Engineer: The target is a dinitrogenase iron-molybdenum cofactor biosynthesis protein from Clostridia: MKKIAVPTDGDNVAQHFGRCPQYTIVEADGDEIKSKELIENPGHKPGFLPKYLNERNVDVVLAGGMGRRAKDLFDQNGIESETGVTGVVDEAIEEYLAGNLDAEGDICDHDEHDCDH

The starting nanobody, numbered sequentially rather than by an antibody scheme, is: EVQLVESGGGLVQPGGSLRLSCAASGFTFRLYAMSWVRQAPGKGLEWVATISLTGDKTDYVDSVQGRFTISRDNAKKSLYLQMNSLRAEDTAVYYCARVEVYAGSGLYYVDKRGQGTLVTVSS

Predicted starting complex, target first:
């Protein structure tokens, strides 16, 4: 059973890991989806989001972008993170579960999504 | 484009049965809980039933419990409502609805619905 979190803005993967209105949380067993829920973003406190997701047993984050500090905290908590993920949330989830997601995004030195490439 | 197309409505006598169908397209059907809602003439919308995205959990409004059965076929992207022992008060337009589930609140939010199919229960 794998729990996947996707920063969400409407139907799409949000550009910023920490500055999105919602997160989509999916539980899957292999390629079989077991549940899907939305949660409201709990806020922009330093270090809060990686701990919050770890406490909810999130295994994977699929994001457009994230800062170095967030990436380091995910690594420290054993949470896989994929950056450069774009498009419709539902499609990103399906591509990840099929092993077809090849998202290679830049890691920023700070929290801004618009880091140089 | 999200589309939900209901069918199977019609005129039926009290005590009769109907099976409603909903064909879904334009979204990943298996990622969404689905509901039936209805609107009787001159009334507001009433929630009827909800089925989880896997189909393993169902819930019904008290007035249809034991008479209606919600089901889904994710391979066919279809939602169904089997309506048995129909009563005059079941007369309504029935809508297929896609719902979002919010953690912590326990509430279902209808984000898309179809055009509806009319069910008339009359002698």
């Amino acid at each position: 059973m794998k729990k996947i979190a996707v920063p969400t803005d409407g139907d799409n993967v949000a550009q910023h890991f920490g500055r999105c209105p919602q997160y989509t949380i999916v539980e899957a067993d292999g390629d079989e989806i077991k549940s899907k829920e939305l949660i409201e973003n709990p806020g922009h406190k330093p270090g809060f989001l990686p701990k919050y997701l770890n406490e909810r047993n999130v295994d994977v984050v699929l994001a457009g972008g994230m800062g170095r500090r967030a990436k380091d905290l995910f690594d420290q908590n054993g949470i896989e993170s994929e950056t450069g993920v774009t498009g419709v949330v539902d499609e990103a989830i399906e591509e990840y579960l099929a092993g077809n997601l090849d998202a290679e995004g830049d890691i920023c030195d700070h929290d801004e999504h618009d880091c140089d490439h | 484009e999200v589309q939900l197309v209901e069918s199977g409505g019609g005129l039926v006598q009290p005590g009769g049965s109907l099976r409603l169908s909903c064909a879904a397209s334009g979204f990943t059907f298996r990622l969404y809980a689905m509901s039936w809602v209805r609107q009787a003439p001159g009334k507001g919308l009433e929630w009827v039933a909800t089925i989880s995205l896997t189909g393993d959990k169902t819930d019904y409004v008290d007035s249809v419990q034991g008479r209606f059965t919600i089901s889904r076929d994710n391979a066919k992207k279809s939602l169904y409502l089997q309506m048995n022992s129909l009563r005059a008060e079941d007369t309504a337009v029935y809508y297929c609805a896609r719902v979002e589930v919010y953690a912590g609140s326990g509430l279902y939010y209808v984000d898309k619905r179809g055009q509806g199919t009319l069910v008339t229960v009359s002698s």

Analyst: Every structure, gain, loss and neutral effect here is a computational estimate, not a measurement.

Engineer: Would L to M at position 53, in CDR2, hurt the binder's predicted grip?

Analyst: Yes, it is expected to weaken binding. L53 rests against target residues I33, K34, S35 and K36, while the methionine design has no reliable pose. A branched, less flexible side chain may suit that strand better.

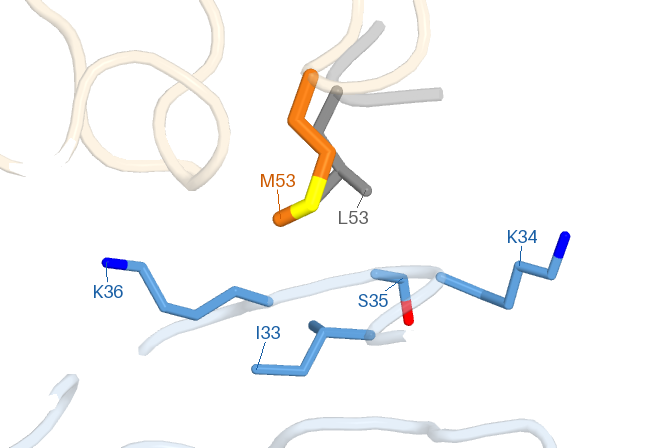
L to M at position 53 beside target I33 through K36, with the old side chain gray, the new one orange and target residues blue. In every panel, a dashed line is a polar contact in that particular model; the text goes by what most predictions agree on, which may be fewer bonds.

Engineer: Does modelled binding survive Y to F at position 32, in CDR1, plus L to N at position 53?

Analyst: No, it is predicted to weaken greatly. Phenylalanine lacks the hydroxyl of Y32, which hydrogen-bonds to target K36 and D90, and asparagine makes a packing position polar. Either could matter, and the design cannot be placed confidently.

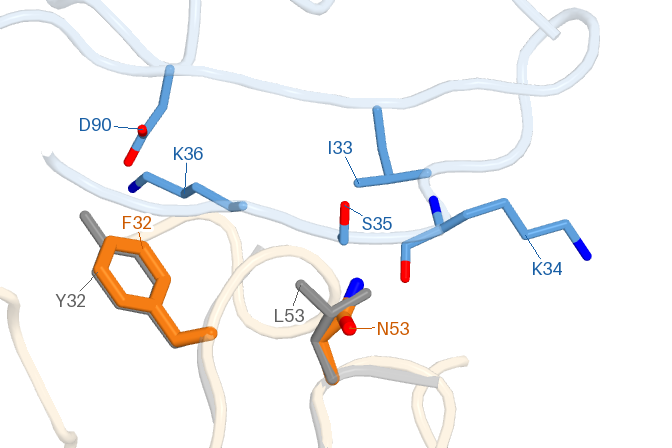
The mutations at 32 and 53, overlaid on the reference pose, with target I33 through K36 and D90.

Engineer: Do L to E at position 31 and A to P at position 103 improve predicted binding?

Analyst: No, computed binding is far worse. L31 lies against target I33 and D90, where glutamate could meet repulsion. In CDR3, A103 shares a backbone hydrogen bond with target L38, which proline might disrupt. No dependable pose emerges to check either idea.

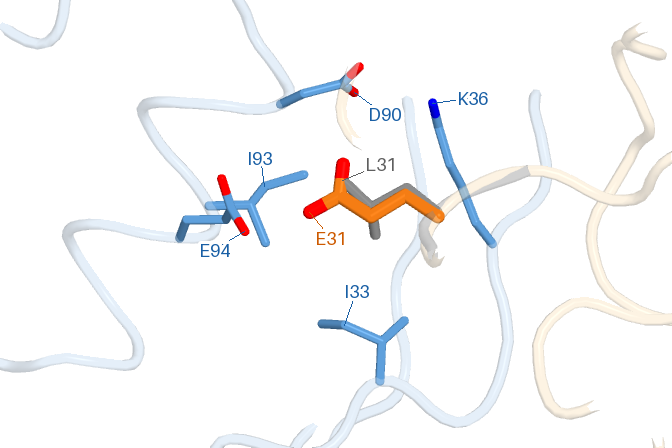
L to E at position 31, overlaid on the reference pose, near target I33, D90 and E94.

Engineer: Is predicted binding better after L to M at position 31 and E to L at position 100, or not?

Analyst: Far better, by the prediction, and this becomes the reference. M31 keeps target I33 and D90 and also reaches helical I93 and E94. L100 touches target L38 as glutamate did, plausibly a better hydrophobic match. Binder T28 also gains contact with target D90, and binder R98 a salt bridge to target D11. This design cannot separate the two mutations.

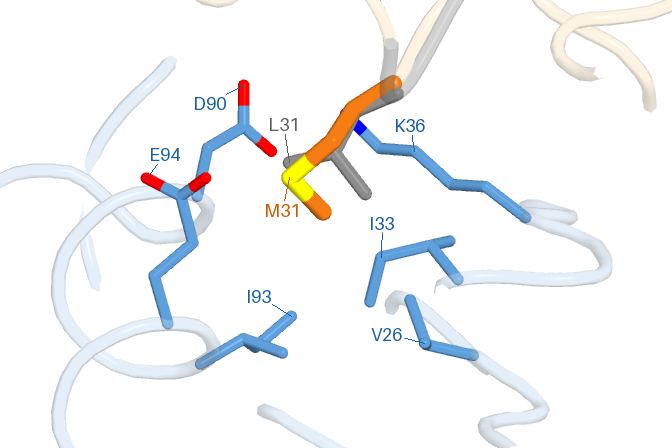
L to M at position 31 among target I33, D90, I93 and E94.

Engineer: Does T to F at position 28, in CDR1, lose or gain modelled affinity?

Analyst: It gains predicted affinity and is carried forward. Threonine touches only target D90, whereas the ring lies across D90, E91 and E94. Covering more of that helix apparently outweighs losing the bridge from binder R98 to target D11. Even acidic residues offer carbon atoms for packing.

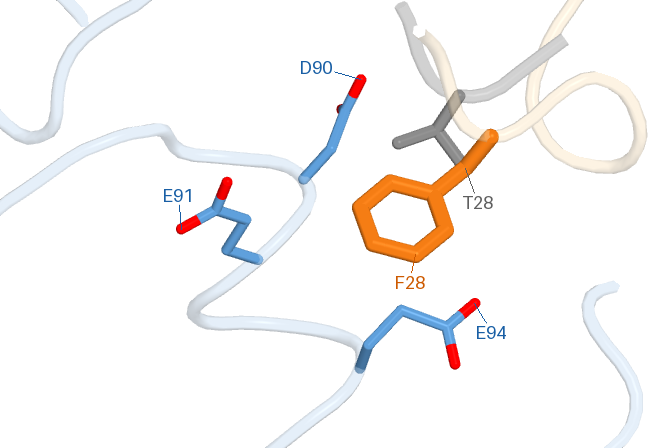
T to F at position 28 with target D90, E91 and E94.

Engineer: Is G to D at position 104, in CDR3, harmful or helpful?

Analyst: Neither, in the prediction, so the reference stays. Glycine has no lasting contact, while aspartate forms a salt bridge with target R56, and binder V101 picks up target E37. The cost of pulling water off the charges may cancel the benefit.

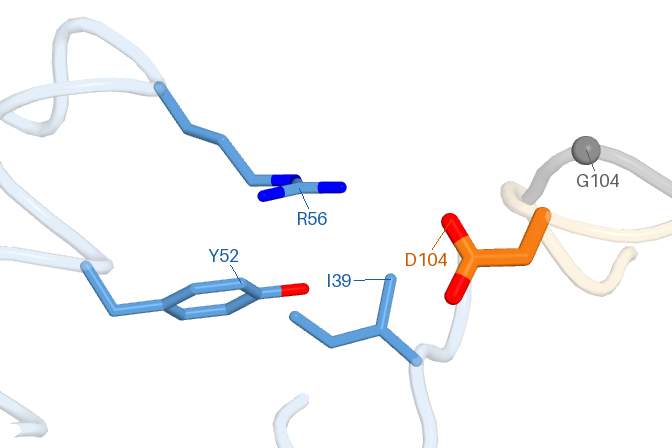
G to D at position 104 with target I39, Y52 and R56.

Engineer: Would going back, M to L at position 31, hurt the modelled grip?

Analyst: No, binding is expected to hold about steady, and M31 stays. Leucine keeps target I33 and D90 but gives up I93 and E94. This hints that L100 mattered more in the earlier pair, although F28 has since changed the surroundings.

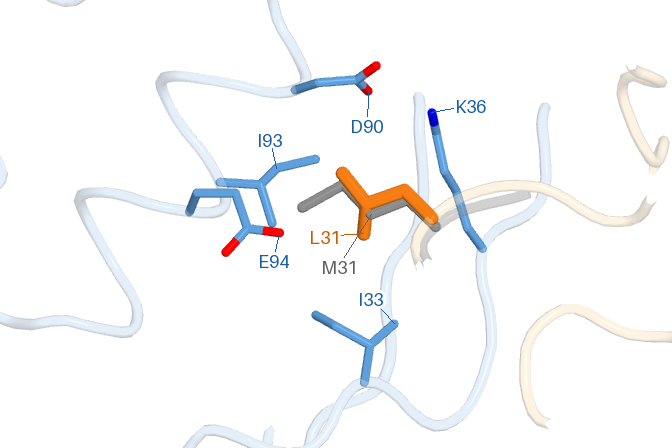
M to L at position 31 with target I33, D90, I93 and E94.

Engineer: Does predicted binding survive Y to G at position 32 and Y to E at position 102 intact?

Analyst: No, it falls sharply in the model, leaving no trustworthy pose. Y32 hydrogen-bonds to target K36 and D90, while Y102 bonds to target Q22 and leans on L38. Removing both rings probably strips support from CDR1 and CDR3 together.

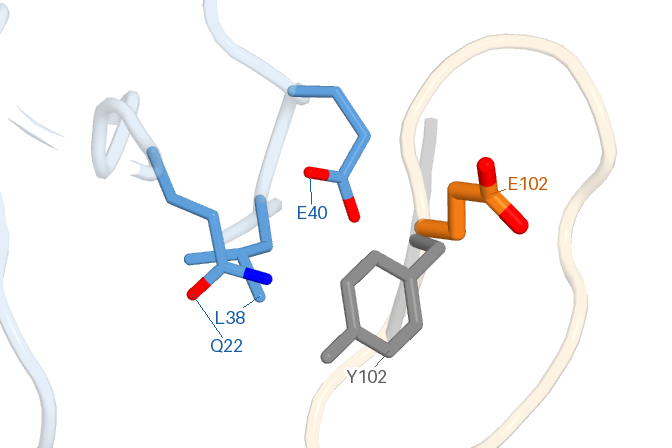
Y to E at position 102 with target Q22, L38 and E40.

Engineer: Quick question: do V to N at position 101 and Y to Q at position 102 raise computed affinity?

Analyst: No, predicted binding is much worse. N101 preserves valine's backbone hydrogen bond to target L38, but Q102 loses the bond to target Q22 and only grazes L38 and E40. That points toward the missing tyrosine without clearing N101.

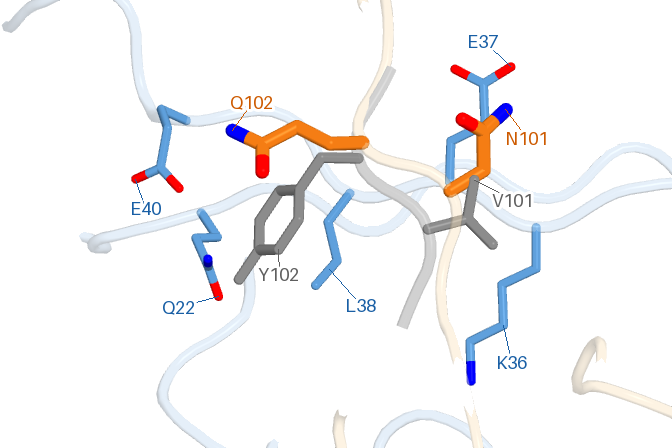
The mutations at 101 and 102 with target Q22, E37, L38 and E40.

Engineer: Is modelled binding better after F to A at position 28, L to V at position 53 and Y to V at position 102?

Analyst: No, it is predicted to be worse. On the target, the smaller side chains keep only D90 at position 28, K34 at position 53 and a faint touch of L38 at position 102. New packing by binder Y32 on target K36 and binder V101 on target E37 apparently cannot compensate.

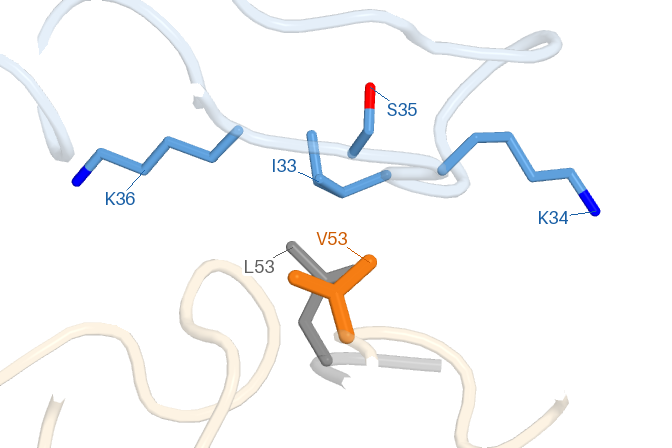
L to V at position 53 with target I33 through K36.

Engineer: Take F to T at position 28, M to L at position 31 and A to P at position 33. Is computed affinity lost or gained?

Analyst: Much predicted affinity is lost. T28 lets go of target E91 and E94, undoing an earlier gain, and L31 loses target I93. Binder position 33 has no stable contact either way, though proline might strain CDR1.

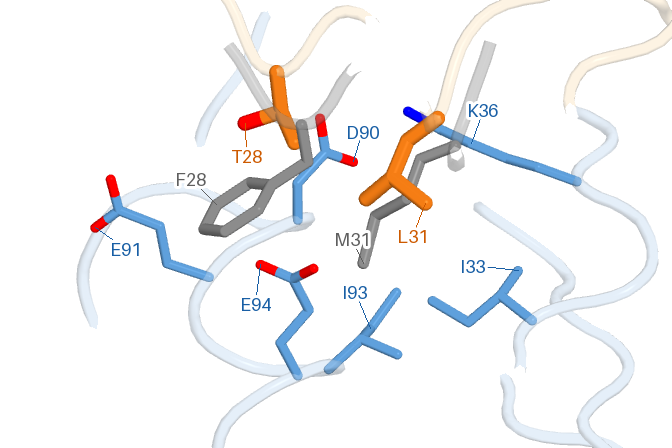
The mutations at 28 and 31 with target I33, D90, E91, I93 and E94.

Engineer: Are Y to H at position 32, L to I at position 53 and Y to P at position 102 harmful or helpful?

Analyst: Very harmful, the prediction suggests, with no reliable pose. The original residues engage target D90, I33 through K36, Q22 and L38. Histidine may not reach tyrosine's partners, and proline could distort CDR3, but the blame cannot be divided.

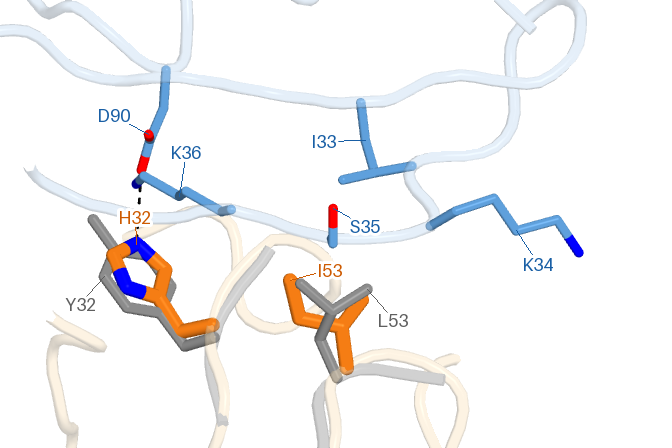
The mutations at 32 and 53 with target I33 through K36 and D90.

Engineer: Would T to V at position 54 hurt the predicted grip?

Analyst: No, binding is expected to stay about level, and T54 remains. Both similarly shaped residues sit against target K34, suggesting that the hydroxyl contributes little.

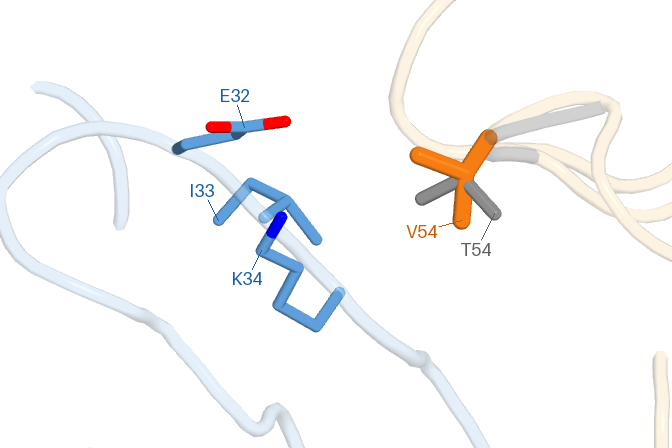
T to V at position 54 with target E32, I33 and K34.

Engineer: Does modelled binding survive L to V at position 53, G to D at position 104 and Y to R at position 108?

Analyst: Yes, and it is predicted to improve, so all three enter the reference. V53 keeps target I33 and K34 but loses S35 and K36. D104 pairs with target R56 and hydrogen-bonds to Y52, and binder V101 gains target E37. Position 108 makes no steady contact before or after. D104 alone was neutral, so its salt bridge is unlikely to be the whole explanation.

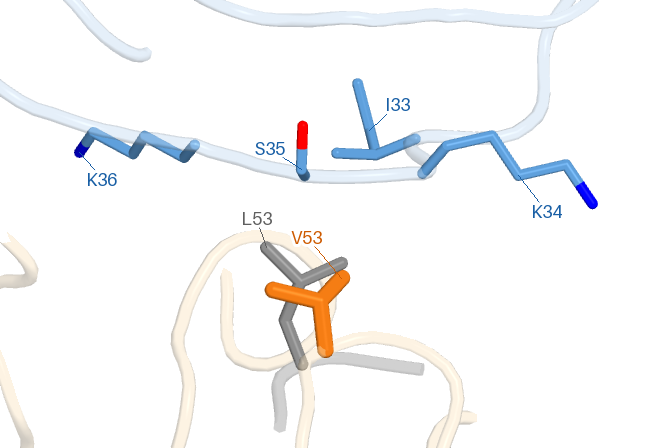
L to V at position 53 alongside target I33 through K36.

Engineer: Do S to N at position 52, V to L at position 99 and Y to E at position 109 improve computed binding?

Analyst: Yes, predicted binding goes up, making this the reference. None of these positions holds a target contact, old or new. Elsewhere, binder R30 gains packing against target I33, and binder Y102 loses its bond to target Q22. The contacts do not explain the gain.

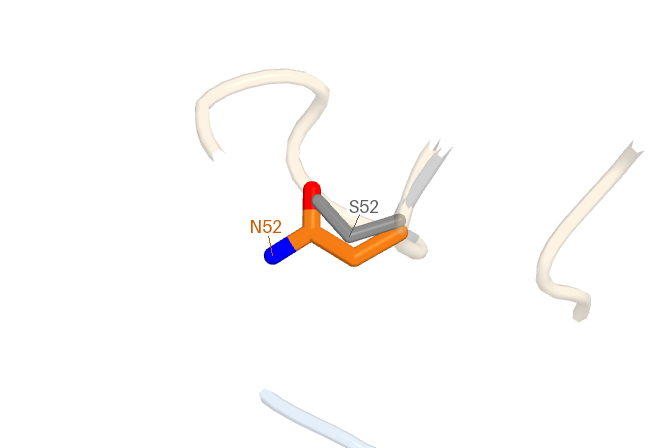
S to N at position 52, with no target residue near enough to draw.

Engineer: Is predicted binding better after Y to F at position 32, Y to R at position 102 and D to A at position 104, or not?

Analyst: It is computed to be far worse. F32 still touches target D90 but loses K36 and the hydrogen bonding. A104 loses target Y52 and R56. R102 trades packing on target L38 for a salt bridge to E40, which does not rescue the design.

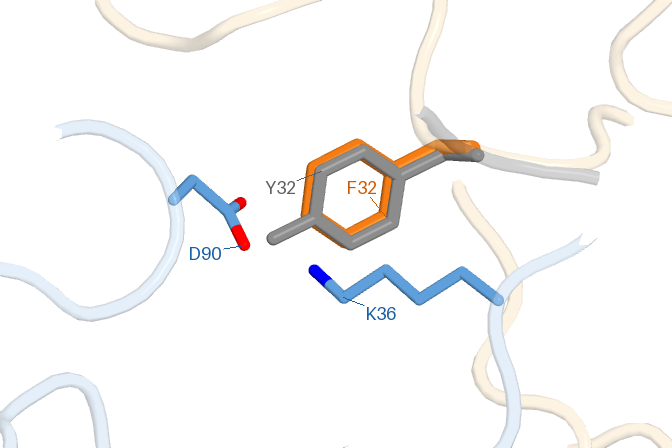
Y to F at position 32 with target K36 and D90.

Engineer: With R to N at position 30, Y to G at position 32 and T to S at position 54, does modelled affinity fall or rise?

Analyst: Predicted affinity falls steeply, and the pose is uncertain. In the reference, R30 reaches target E94, I33 and the D31 backbone, Y32 holds target K36 and D90, and T54 touches target K34. The shorter replacements probably cannot sustain that network.

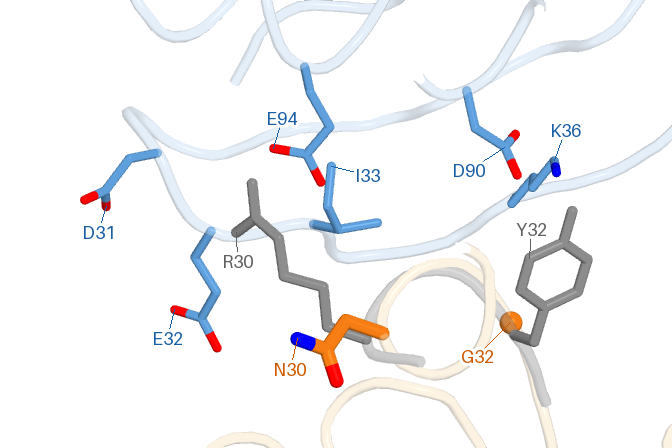
The mutations at 30 and 32, overlaid on the reference pose, with target D31, K36, D90 and E94.

Engineer: Are M to E at position 31, Y to R at position 32 and Y to N at position 102 harmful or helpful?

Analyst: Strongly harmful in the prediction, with no convincing pose. Glutamate would bring negative charge to where methionine meets target D90 and E94. Arginine would replace tyrosine beside the target's positive K36, and asparagine offers little to cover target L38. Any of these could contribute.

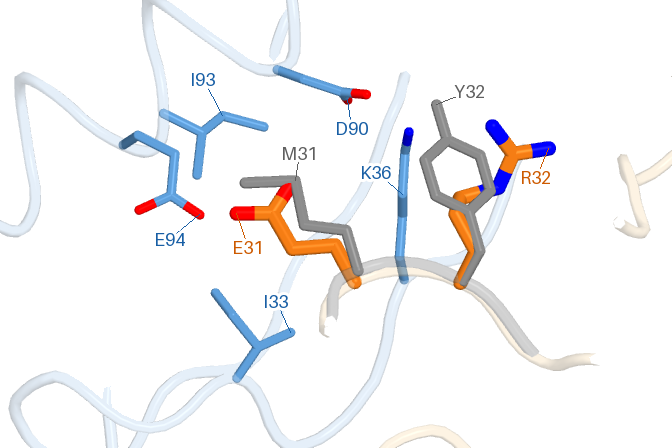
The mutations at 31 and 32, overlaid on the reference pose, with target I33, K36, D90 and E94.

Engineer: Would R to H at position 30, L to F at position 100 and Y to K at position 102 hurt the modelled grip?

Analyst: Yes, they are expected to weaken it greatly. H30 keeps target I33 but loses the D31 backbone, and a hydrogen bond replaces the salt bridge to E94. F100 still meets target L38, while K102 leaves it to pair with target E40. Again that trade accompanies a loss, though never in isolation.

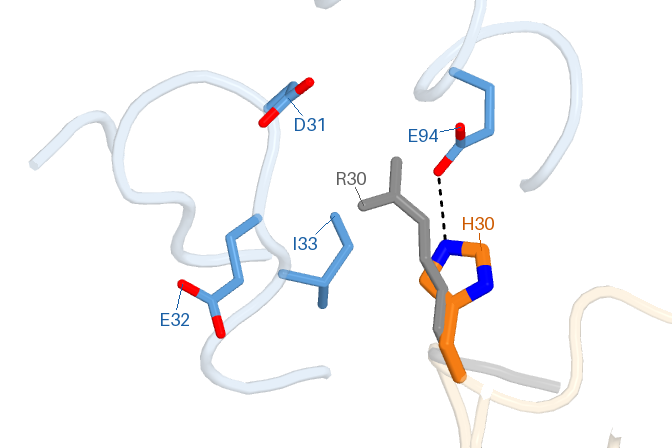
R to H at position 30 with target D31, E32, I33 and E94.

Engineer: Which design is best overall?

Analyst: The reference carrying F28, M31, N52, V53, L99, L100, D104, R108 and E109. It has a confidently modelled interface and is predicted to bind far better than the start. Its sequence is: EVQLVESGGGLVQPGGSLRLSCAASGFFFRMYAMSWVRQAPGKGLEWVATINVTGDKTDYVDSVQGRFTISRDNAKKSLYLQMNSLRAEDTAVYYCARLLVYADSGLREVDKRGQGTLVTVSS

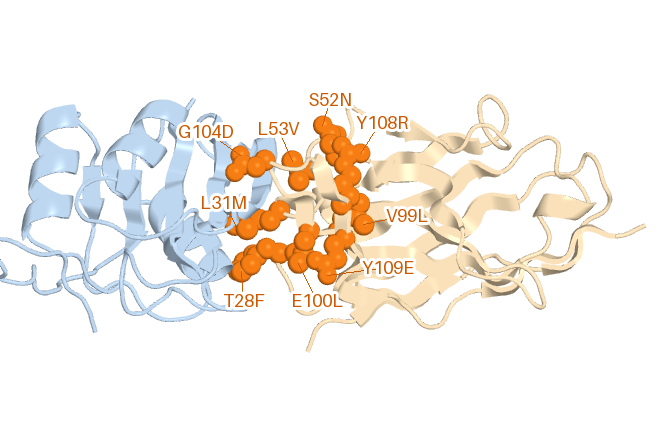
The whole final complex, with the target pale blue, the binder pale orange and side chains that differ from the start as orange spheres.

Engineer: What does this target want from a binder?

Analyst: The predictions favor a CDR1 that covers the target's acidic helix around D90 and E94. That means an aromatic ring at binder position 28, a long positive arginine at 30, methionine or leucine at 31, and a hydrogen-bonding tyrosine at 32. In CDR2, they favor leucine at 53, or valine in the final combination, against target I33 and K34. Position 54 accepts threonine or valine.

In CDR3, they favor backbone pairing from binder positions 101 and 103 to target L38, with leucine at 100 and tyrosine at 102 packed against that same residue. Aspartate at 104 reaches target Y52 and R56, but a gain appears only alongside other mutations.

They disfavor methionine at 53. Less certainly, because the mutations come in groups, they argue against glutamate at 31, prolines in these loops, shortening R30, and replacing Y32 or Y102, even in exchange for a new salt bridge.